# Tuning a nanobody against a Mucispirillum response regulator

The target was a response regulator from Mucispirillum, possibly just one domain of it: MEAKKILVITNDDDVFAKLHFEFDANKYMLQRVSNPLLSVEVLNNNDYYAVVADLSMKEIYMVDMLNNIGFIHTNMPVVLLSSNITADDILLTYEFGFLEILPKDYKKGEVRKLIEEAVVNK

The starting nanobody, numbered sequentially along the chain like the target: EVQLVESGGGLVQPGGSLRLSCAASDYSIRFSVPGWYRQAPGKGREFVAAIFRSGNIYYADSVKGRFTISRDNSKNTVYLQMNSLRAEDTAVYYCAAKESGPRGESYWGQGTQVTVSS

Folding the sequences together gives this model.
């Protein structure tokens, strides 16, 4: 049985480590991308079970990345993380139909639970 | 698809209160928790309030401190408590939900009129 791939878009080692600990390595394989611009290429060439994207840097490329995720994979669950969630971030999450936006200090297991529930209910 | 039914609109004096309800036929994670929007005559649609399944709540700046969004998961219903109403709050209020994914369809209720007038 092939492991389910999770794309994690972050340059934060602690974010990646927290997610890696949260997902069972027997069921999941986490693939990290640190440069948001490269996310388009990996999404074009791979099927992912879900995406977790870290918005903490608030760079202009993040909006383009979010838009490209939507155009490439319209039914794939996407969870956003941020250290400082703004009203604009909330509106983007809602407008792109992403699953959720959470603070980076989210409760352990919450990202996995959200993703698993979203996939099962489809 | 999901069906959304708003209720609770009406005519109220400035400084008054109303409580809007939005009942959803599908409250599963396939759709966002319904959010509130409004449209005044001659103006575009404006975001009012949203609550995410995590419990995170967000308001437009124009309603912060006066409006409160809440939900009752057992009734698949989202509420908007509107206090200290002003003439500029006069609008048709809509709840809306979005199917997951950027290309997911948006579903709108038919709207409920709120009029704030002496």
């Amino acid at each position: 049985m092939e492991a389910k791939k999770i794309l994690v878009i972050t340059n934060d080692d602690d974010v990646f480590a927290k997610l890696h600990f949260e997902f069972d390595a027997n069921k999941y394989m986490l693939q990290r991308v640190s440069n948001p611009l490269l996310s388009v290429e990996v999404l074009n060439n791979n099927d992912y079970y879900a995406v977790v994207a870290d918005l903490s840097m608030k760079e202009i490329y993040m909006v383009d990345m979010l838009n490209n995720i939507g155009f490439i994979h319209t039914n794939m669950p996407v969870v956003l993380l941020s250290s400082n969630i703004t009203a604009d971030d909330i509106l983007l999450t809602y407008e792109f139909g992403f699953l959720e936006i959470l603070p980076k200090d989210y409760k352990k297991g919450e990202v996995r639970k959200l993703i698993e529930e979203a996939v099962v209910n489809k | 698809e999901v069906q959304l039914v708003e209720s609770g609109g009406g005519l109220v004096q400035p400084g008054g209160s109303l409580r809007l309800s939005c009942a959803a036929s599908d409250y599963s994670i396939r759709f966002s928790v319904p959010g509130w929007y409004r449209q005044a005559p001659g103006k575009g649609r404006e975001f009012v309030a949203a609550i995410f399944r995590s419990g995170n709540i967000y308001y437009a700046d124009s309603v912060k401190g006066r409006f409160t969004i809440s939900r009752d998961n057992s009734k698949n219903t989202v509420y908007l408590q509107m206090n200290s109403l002003r003439a500029e709050d006069t609008a048709v209020y809509y709840c809306a939900a979005k199917e997951s994914g950027p290309r997911g369809e948006s579903y709108w209720g038919q709207g409920t009129q709120v009029t704030v007038s002496s």

All structures and outcomes here were computational predictions, with no experimental check.

## CDR3 and its CDR2 neighbours

For the variant combining G101D and R103N in CDR3, binding was expected to be weaker than the parent sequence's. The binder's Gly101 had made a backbone-to-backbone hydrogen bond with the target's Gly97, while Arg103 had rested against the target's Phe71 and Thr74. The variant had no reliable placement on the target, leaving no new contacts to interpret, and both swaps were dropped.

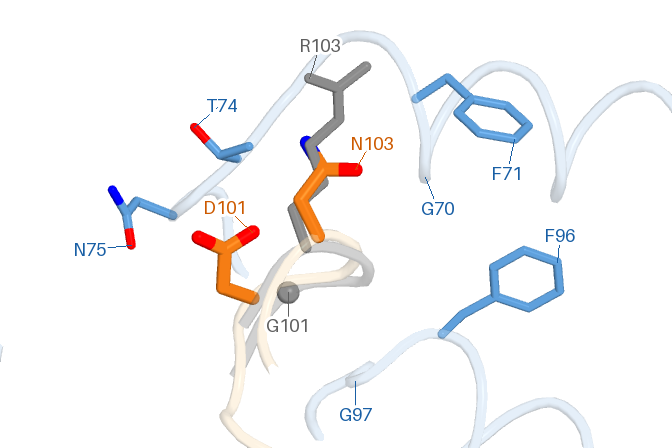
G101D and R103N near the target's Phe71, Thr74 and Gly97, with old side chains in gray, new ones in orange and target residues in blue. Only one of the repeated predictions is pictured each time, with dashes for its possible hydrogen bonds; the text goes by what most predictions agree on, which may be fewer bonds.

Predicted binding after I57T in CDR2 and K98R in CDR3 was about the same. Neither side chain at position 57 consistently reached the target. Lys98 had lain against the target's Glu95 and Gly97, whereas arginine hydrogen-bonded to the Glu95 backbone and touched Phe96 and Gly97. The extra bond brought no evident benefit, and the parent sequence stayed.

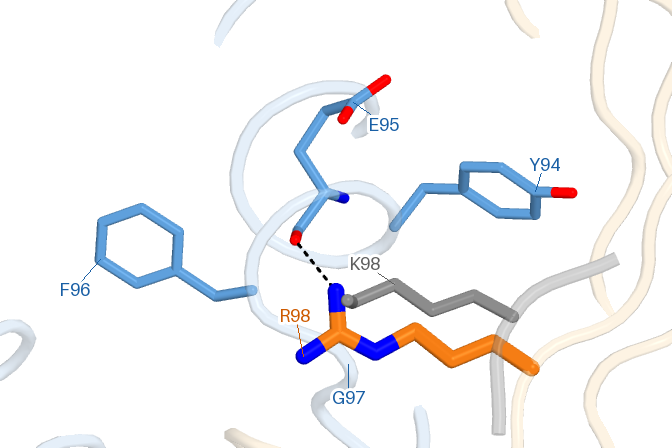
K98R beside the target's Tyr94, Glu95, Phe96 and Gly97.

With N56D in CDR2 and G101S in CDR3, the target was predicted to be held more weakly. The binder's Asn56 had hydrogen-bonded to the backbone of the target's Ile101, and Gly101 to that of Gly97. Aspartate lacks asparagine's donor group and would put a negative charge near the target's Glu100, which may have hurt. With two swaps and no trustworthy model of the complex, the cause remained open. Neither was kept.

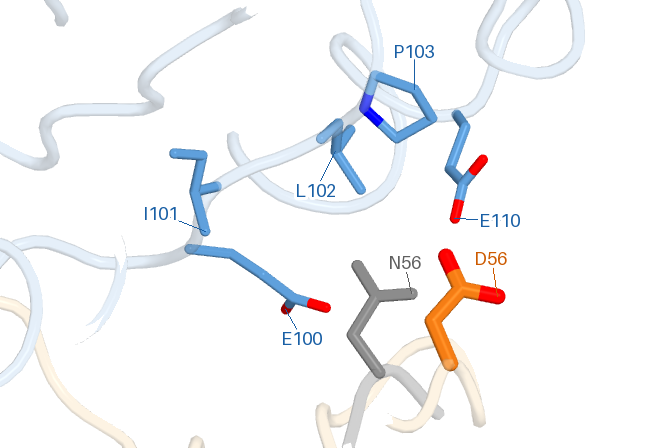
N56D near the target's Glu100, Ile101 and Pro103.

Once S100R and G101L were introduced into CDR3, the nanobody became a tighter binder in the prediction. Ser100 had only skimmed the target's Thr74, Asn75 and Gly97, while arginine lay along Leu99. Leucine gave up glycine's backbone bond but reached the target's Met76, Pro77 and Lys122, plausibly covering a hydrophobic patch that glycine could not. The binder's Arg103 also gained hydrogen bonds to the target backbone at Ile69, His73 and Thr74. The pair became the new parent sequence.

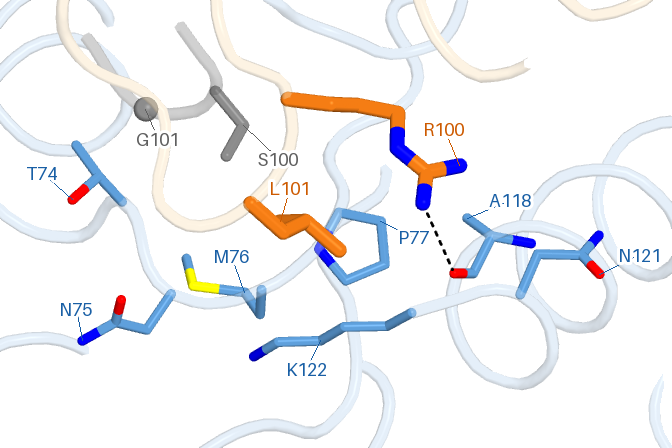
G101L and S100R near the target's Met76, Pro77 and Lys122, with the old binder laid onto the new pose.

## CDR1 beside the target's Tyr94

The computed binding call for P34L in CDR1 was a large loss. Pro34 had only brushed the target's Tyr94, and the leucine variant found no dependable pose. So slight a contact hardly explained the result. Proline may instead have held the local backbone in shape, and it was retained.

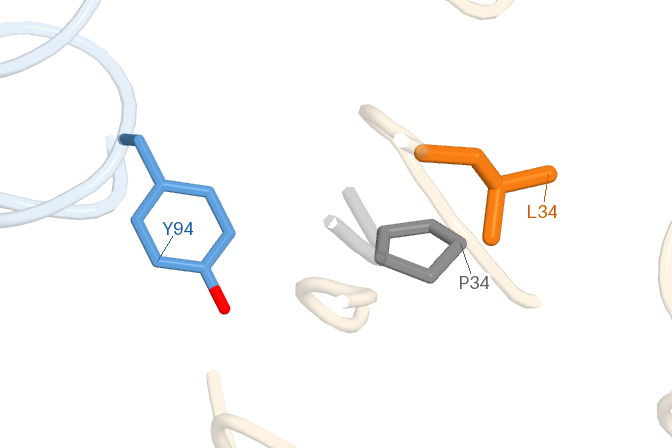
P34L next to the target's Tyr94.

For the neighbouring G35D variant, binding was expected to be much weaker than the parent sequence's. The backbone of Gly35 had hydrogen-bonded to the target's Tyr94. With aspartate, the binder could not be placed with confidence, perhaps because there was little room for a charged side chain so near the ring. Glycine stayed.

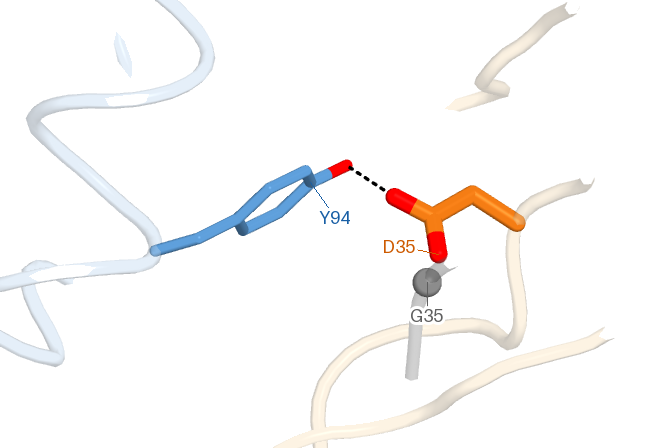
G35D next to the target's Tyr94.

## Along the CDR3 loop

Binding after R100M and S106M, both in CDR3, was predicted to be much stronger. Arg100 had touched the target's Leu99, whereas methionine settled against Gly97 and Phe98. A flexible, uncharged side chain plausibly suited that largely nonpolar loop. Met106 grazed the target's Tyr94, where serine had made no lasting contact. Elsewhere, the binder's Tyr37 traded packing for a hydrogen bond with Tyr94, and Arg53 gained a salt bridge to the target's Glu117. Both swaps were carried forward, with the credit undivided.

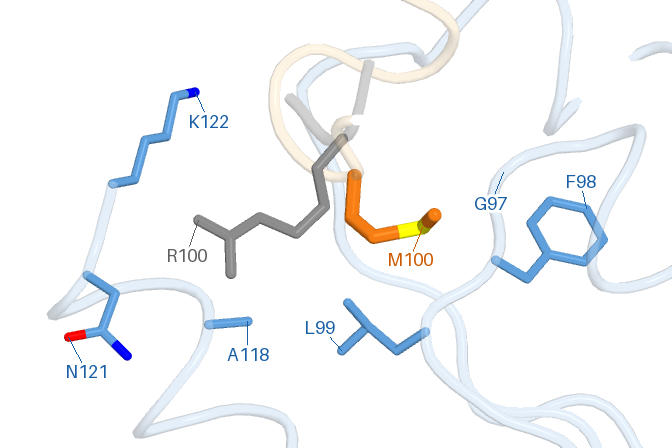
R100M beside the target's Gly97, Phe98 and Leu99.

With L101F adopted in CDR3, the target was expected to be held more tightly. Leucine in the current parent sequence contacted the target's Asn75, Met76, Pro77, Ala118 and Lys122. Phenylalanine kept all but Lys122 and added Val119, suggesting that the broader ring better filled the space between the target's loop and its C-terminal helix. The predicted gain came even though the binder's Arg103 lost its bonds to His73 and Thr74. Phe101 joined the parent sequence.

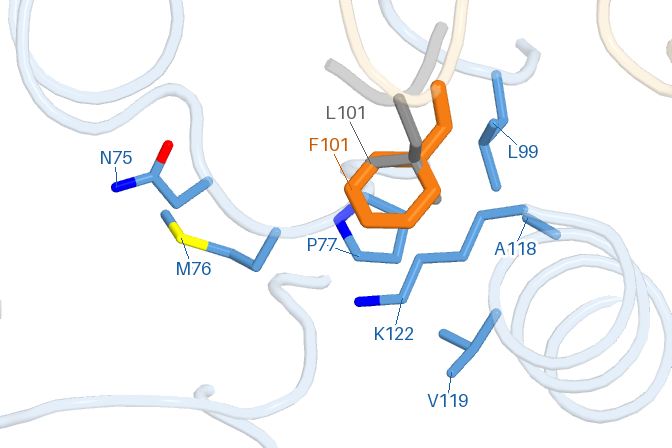
L101F among the target's Asn75, Met76, Pro77, Ala118 and Val119.

Once K98R and P102Q were introduced into CDR3, the nanobody became a far weaker binder in the model. Lys98 had by now been hydrogen-bonding to the target backbone at both Tyr94 and Glu95, and arginine kept only the Glu95 bond. Pro102 had leaned on the target's Lys122, while glutamine merely brushed Thr74 and Asn75. The binder shifted on the target, and its Tyr37 lost the hydrogen bond to Tyr94. The pair was discarded.

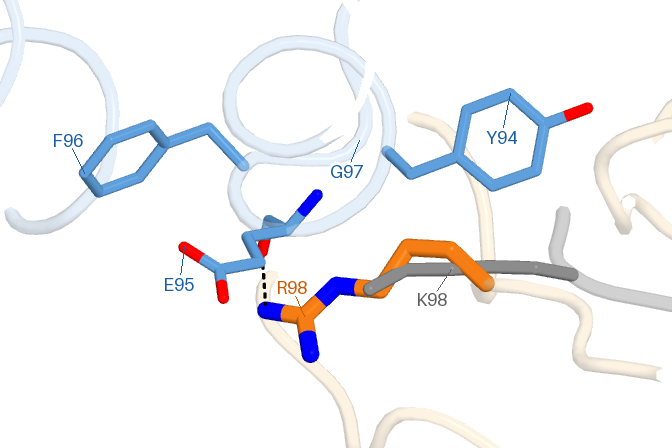
K98R alongside the target's Tyr94 and Glu95.

The predicted binding call for S32N in CDR1 with R103D in CDR3 was a large loss. Neither residue at position 32 made a persistent contact. Arg103 had hydrogen-bonded to the target backbone at Ile69, Gly70 and Met76, a good use of its long reach and multiple donors. The shorter aspartate formed a salt bridge with the target's Lys122 and a backbone bond with Thr74, but these apparently did not compensate. The binder's Lys98 also lost its backbone partners. Neither swap was adopted.

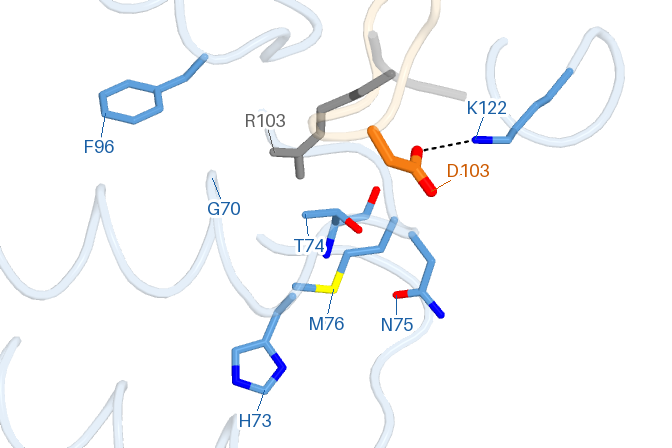
R103D near the target's Gly70, Thr74, Met76 and Lys122.

## Asn56 in CDR2, and the CDR3 residues around Lys98

For the N56F variant in CDR2, binding was expected to be far weaker than the parent sequence's. Asn56 had touched the target's Ile90 and hydrogen-bonded to the backbone of Ile101, on a strand. Phenylalanine reached the target's Ile85 and Pro103 but could not make that bond, and the binder's Arg53 lost its salt bridge. This site seemed to need a hydrogen-bond donor more than extra hydrophobic surface, so asparagine stayed.

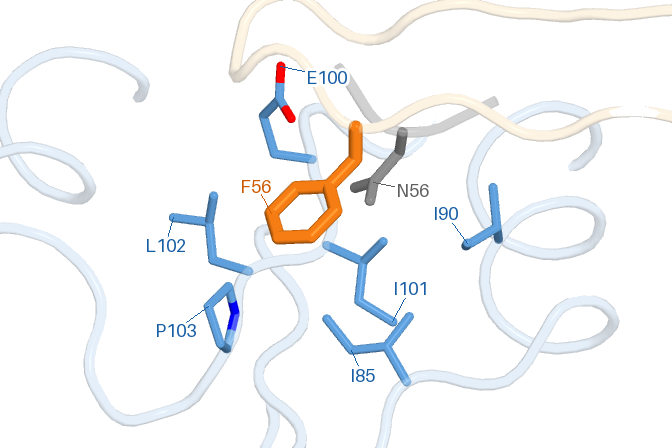
N56F among the target's Ile85, Ile90, Ile101 and Pro103.

Computed binding after K98R alone was much weaker. Arginine again bonded to the target's Glu95 backbone but lost lysine's hydrogen bond and packing with Tyr94. The binder's Met100 also left Tyr94, and Phe101 left Val119. The same swap had been tolerated alongside I57T in the starting design, where lysine had no such bonds to lose. Lysine's compact tip probably mattered only once the surrounding loop had changed. It was retained.

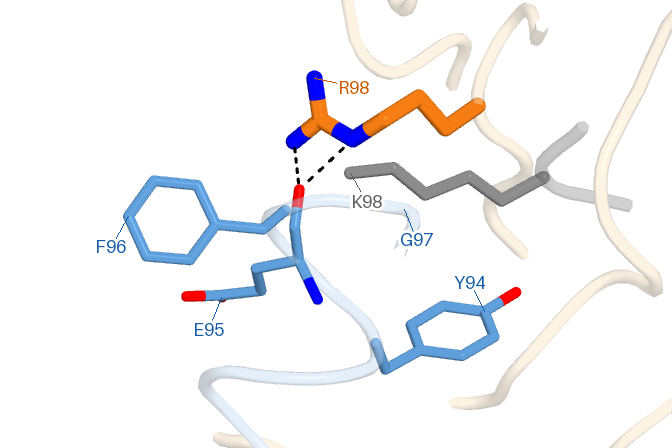
K98R on its own, near the target's Tyr94, Glu95 and Phe96.

With K98R and M106S together in CDR3, the target was predicted to be held far more weakly. Arginine bonded to the target's Glu95 backbone and touched Phe96, again without the Tyr94 bond. Serine gave up methionine's faint contact with Tyr94. Since K98R alone had already caused a large predicted loss, this variant said little about Met106. The parent sequence was unchanged.

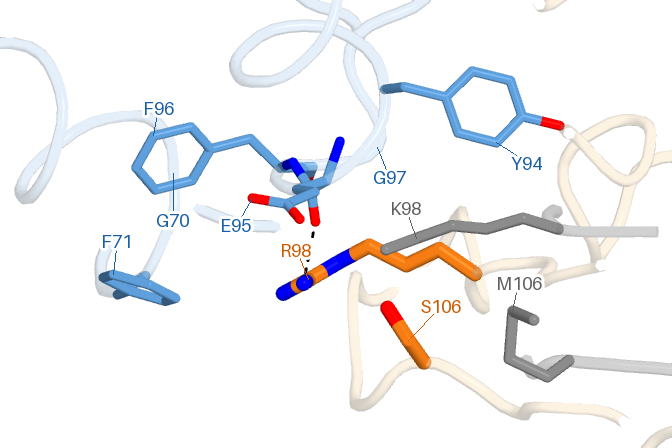
K98R and M106S with the target's Tyr94, Glu95, Phe96 and Gly97.

Once M100R and P102Q were introduced into CDR3, the modelled nanobody became a much weaker binder. Met100 had spanned the target's Tyr94, Gly97, Phe98 and Leu99, of which arginine kept only Leu99. Glutamine exchanged proline's contact with the target's Lys122 for a glancing one with Thr74. The result fitted a preference for methionine at position 100, though losing proline's rigidity could also have explained it. Both swaps were dropped.

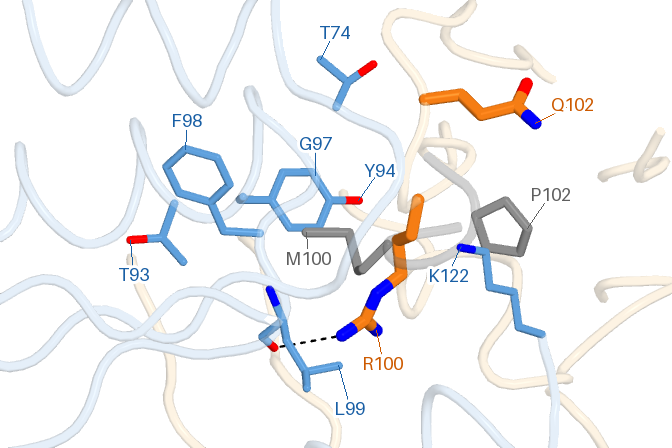
M100R and P102Q near the target's Thr74, Tyr94, Leu99 and Lys122.

## CDR2 against the target's Ile90–Tyr94 helix

The computed binding call for A50W in CDR2 was a loss. Ala50 had sat against the target's Tyr94, and tryptophan extended that contact to Ile90 and Leu91. However, the binder's framework residue Phe47 lost both Leu91 and Tyr94. The large ring seemed to have displaced a neighbour that already covered this surface, and it was not kept.

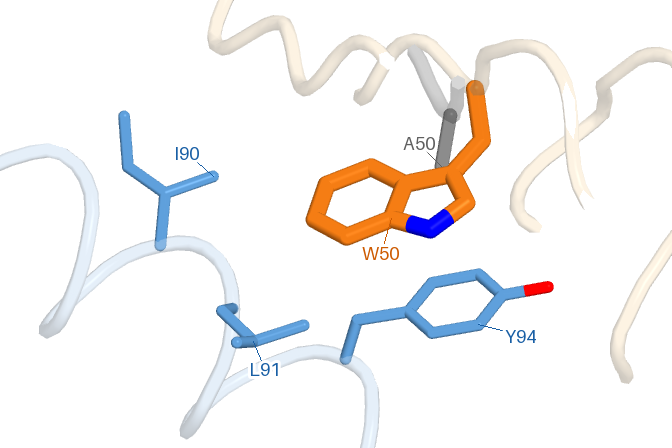
A50W against the target's Ile90, Leu91 and Tyr94.

For the A50L variant, binding was expected to be much weaker than the parent sequence's. Leucine added the target's Ile90 to alanine's Tyr94 contact, but the binder moved, losing the Tyr37 hydrogen bond and the Phe47 contact with Tyr94. Both replacements suggested that position 50 had little spare room, although size alone did not explain why leucine fared worse than tryptophan. Alanine stayed.

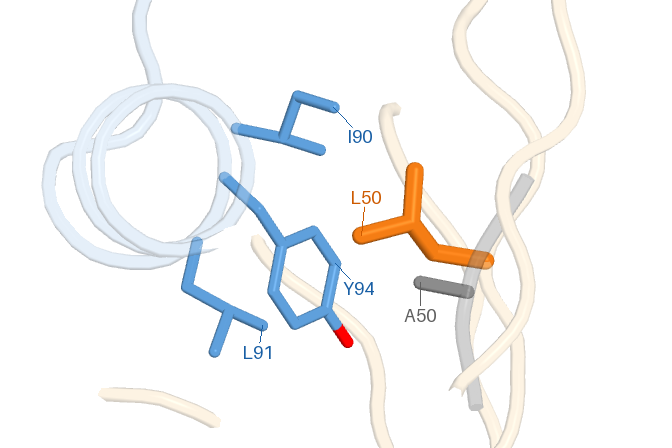
A50L against the target's Ile90, Leu91 and Tyr94.

Binding after F52Y in CDR2 and P102Q in CDR3 was predicted to be far weaker. Phe52 had covered the target's Ile90, Thr93, Tyr94 and Glu100. Tyrosine gained a hydrogen bond to the Tyr94 backbone and a contact with Leu99, but let go of Ile90 and Thr93. Gln102 again hardly reached Thr74, in place of proline's contact with Lys122. P102Q was never tested alone, so the hydroxyl could not be singled out. Neither swap was carried forward.

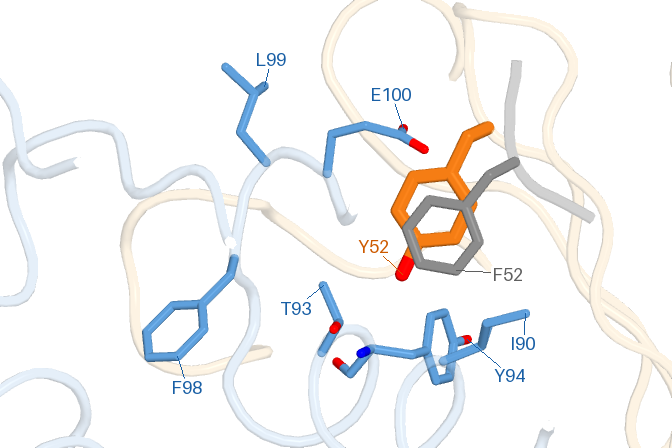
F52Y near the target's Ile90, Thr93, Tyr94 and Leu99.

## CDR1 and the CDR3 tip

With V33F in CDR1 and F101Y in CDR3, the target was expected to be held much more weakly. Val33 had nestled against the target's Tyr94, whereas Phe33 met it only through a backbone hydrogen bond. Tyr101 kept just Pro77 from the patch that phenylalanine had filled, and the binder shifted position. Either extra bulk beside Tyr94 or a hydroxyl in that mostly nonpolar patch could have been responsible. The pair was set aside.

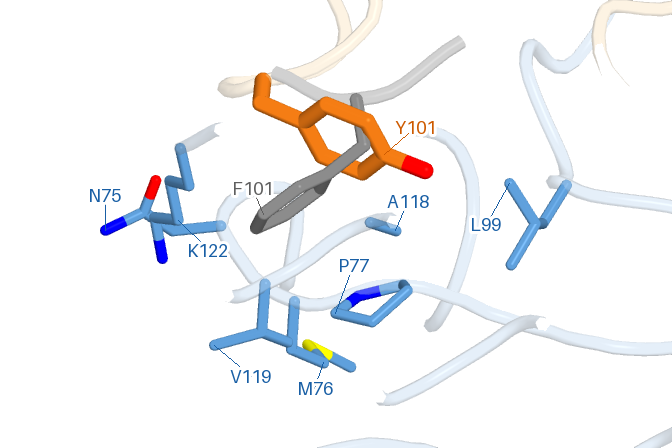
F101Y near the target's Met76, Pro77, Ala118 and Val119.

Once S32N was introduced alone in CDR1, the nanobody became a weaker binder by prediction. Serine had no consistent partner, while asparagine hydrogen-bonded to the target's Phe98 backbone and touched Leu99. These additions may have come at the expense of existing contacts: the binder's Phe47 lost Leu91, Met100 lost Tyr94, and Arg53 lost its backbone bond to Glu100. The drop was smaller than with S32N and R103D together, suggesting that R103D had carried its own cost. Serine stayed.

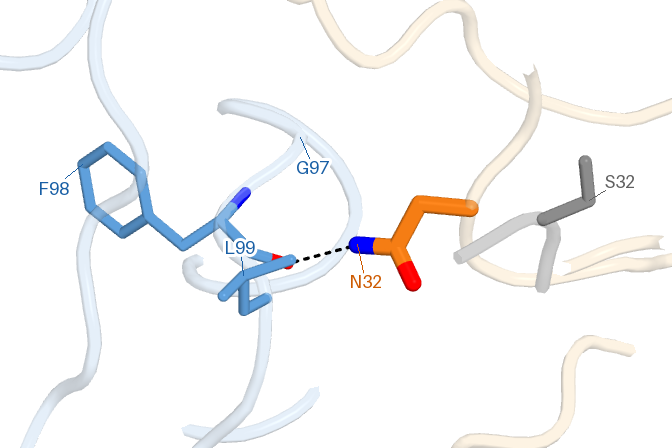
S32N beside the target's Gly97, Phe98 and Leu99.

## The whole interface

The best design overall was the parent sequence established by L101F. It differed from the start by S100M, G101F and S106M, had a confidently modelled interface, and was predicted to bind far more strongly.

Its sequence was: EVQLVESGGGLVQPGGSLRLSCAASDYSIRFSVPGWYRQAPGKGREFVAAIFRSGNIYYADSVKGRFTISRDNSKNTVYLQMNSLRAEDTAVYYCAAKEMFPRGEMYWGQGTQVTVSS

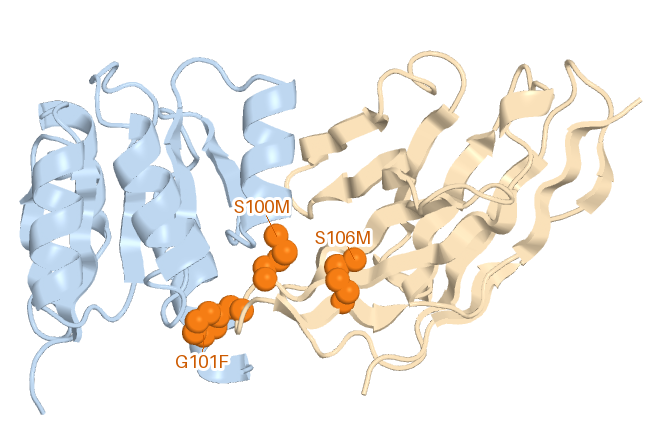
The final complex, with the target in pale blue, the binder in pale orange and side chains that differ from the start as orange spheres.

The predictions favored a close fit around the target's Tyr94, which was enclosed by the binder's Val33, Tyr37, Phe47, Ala50, Phe52, Lys98 and Met100. They favored keeping alanine at 50, proline at 34 and glycine at 35, and avoiding added bulk there.

In CDR3, the clearest preference was for a large nonpolar side chain at 101, with phenylalanine ahead of leucine against the target's Met76, Pro77, Ala118 and Val119. Flexible, uncharged methionine appeared to suit position 100 along the target's Gly97 to Leu99, though it was only changed alongside other swaps, as were Pro102 and Met106. Nearby, the binder's Phe31 covered the target's Leu99, Leu114 and Ala118.

The favored polar contacts were mostly with the target's backbone: Asn56 to Ile101, Lys98 to Tyr94 and Glu95, and Arg103 to Ile69, Gly70 and Met76. The binder's Arg53 and Ser54 added bonds to the target's Glu117 and Glu100. The predictions argued against phenylalanine at 56, against arginine at 98 in the final loop and, less directly, against aspartate at 103. They also discouraged swaps that gained a local contact while loosening the fit around the target's Tyr94.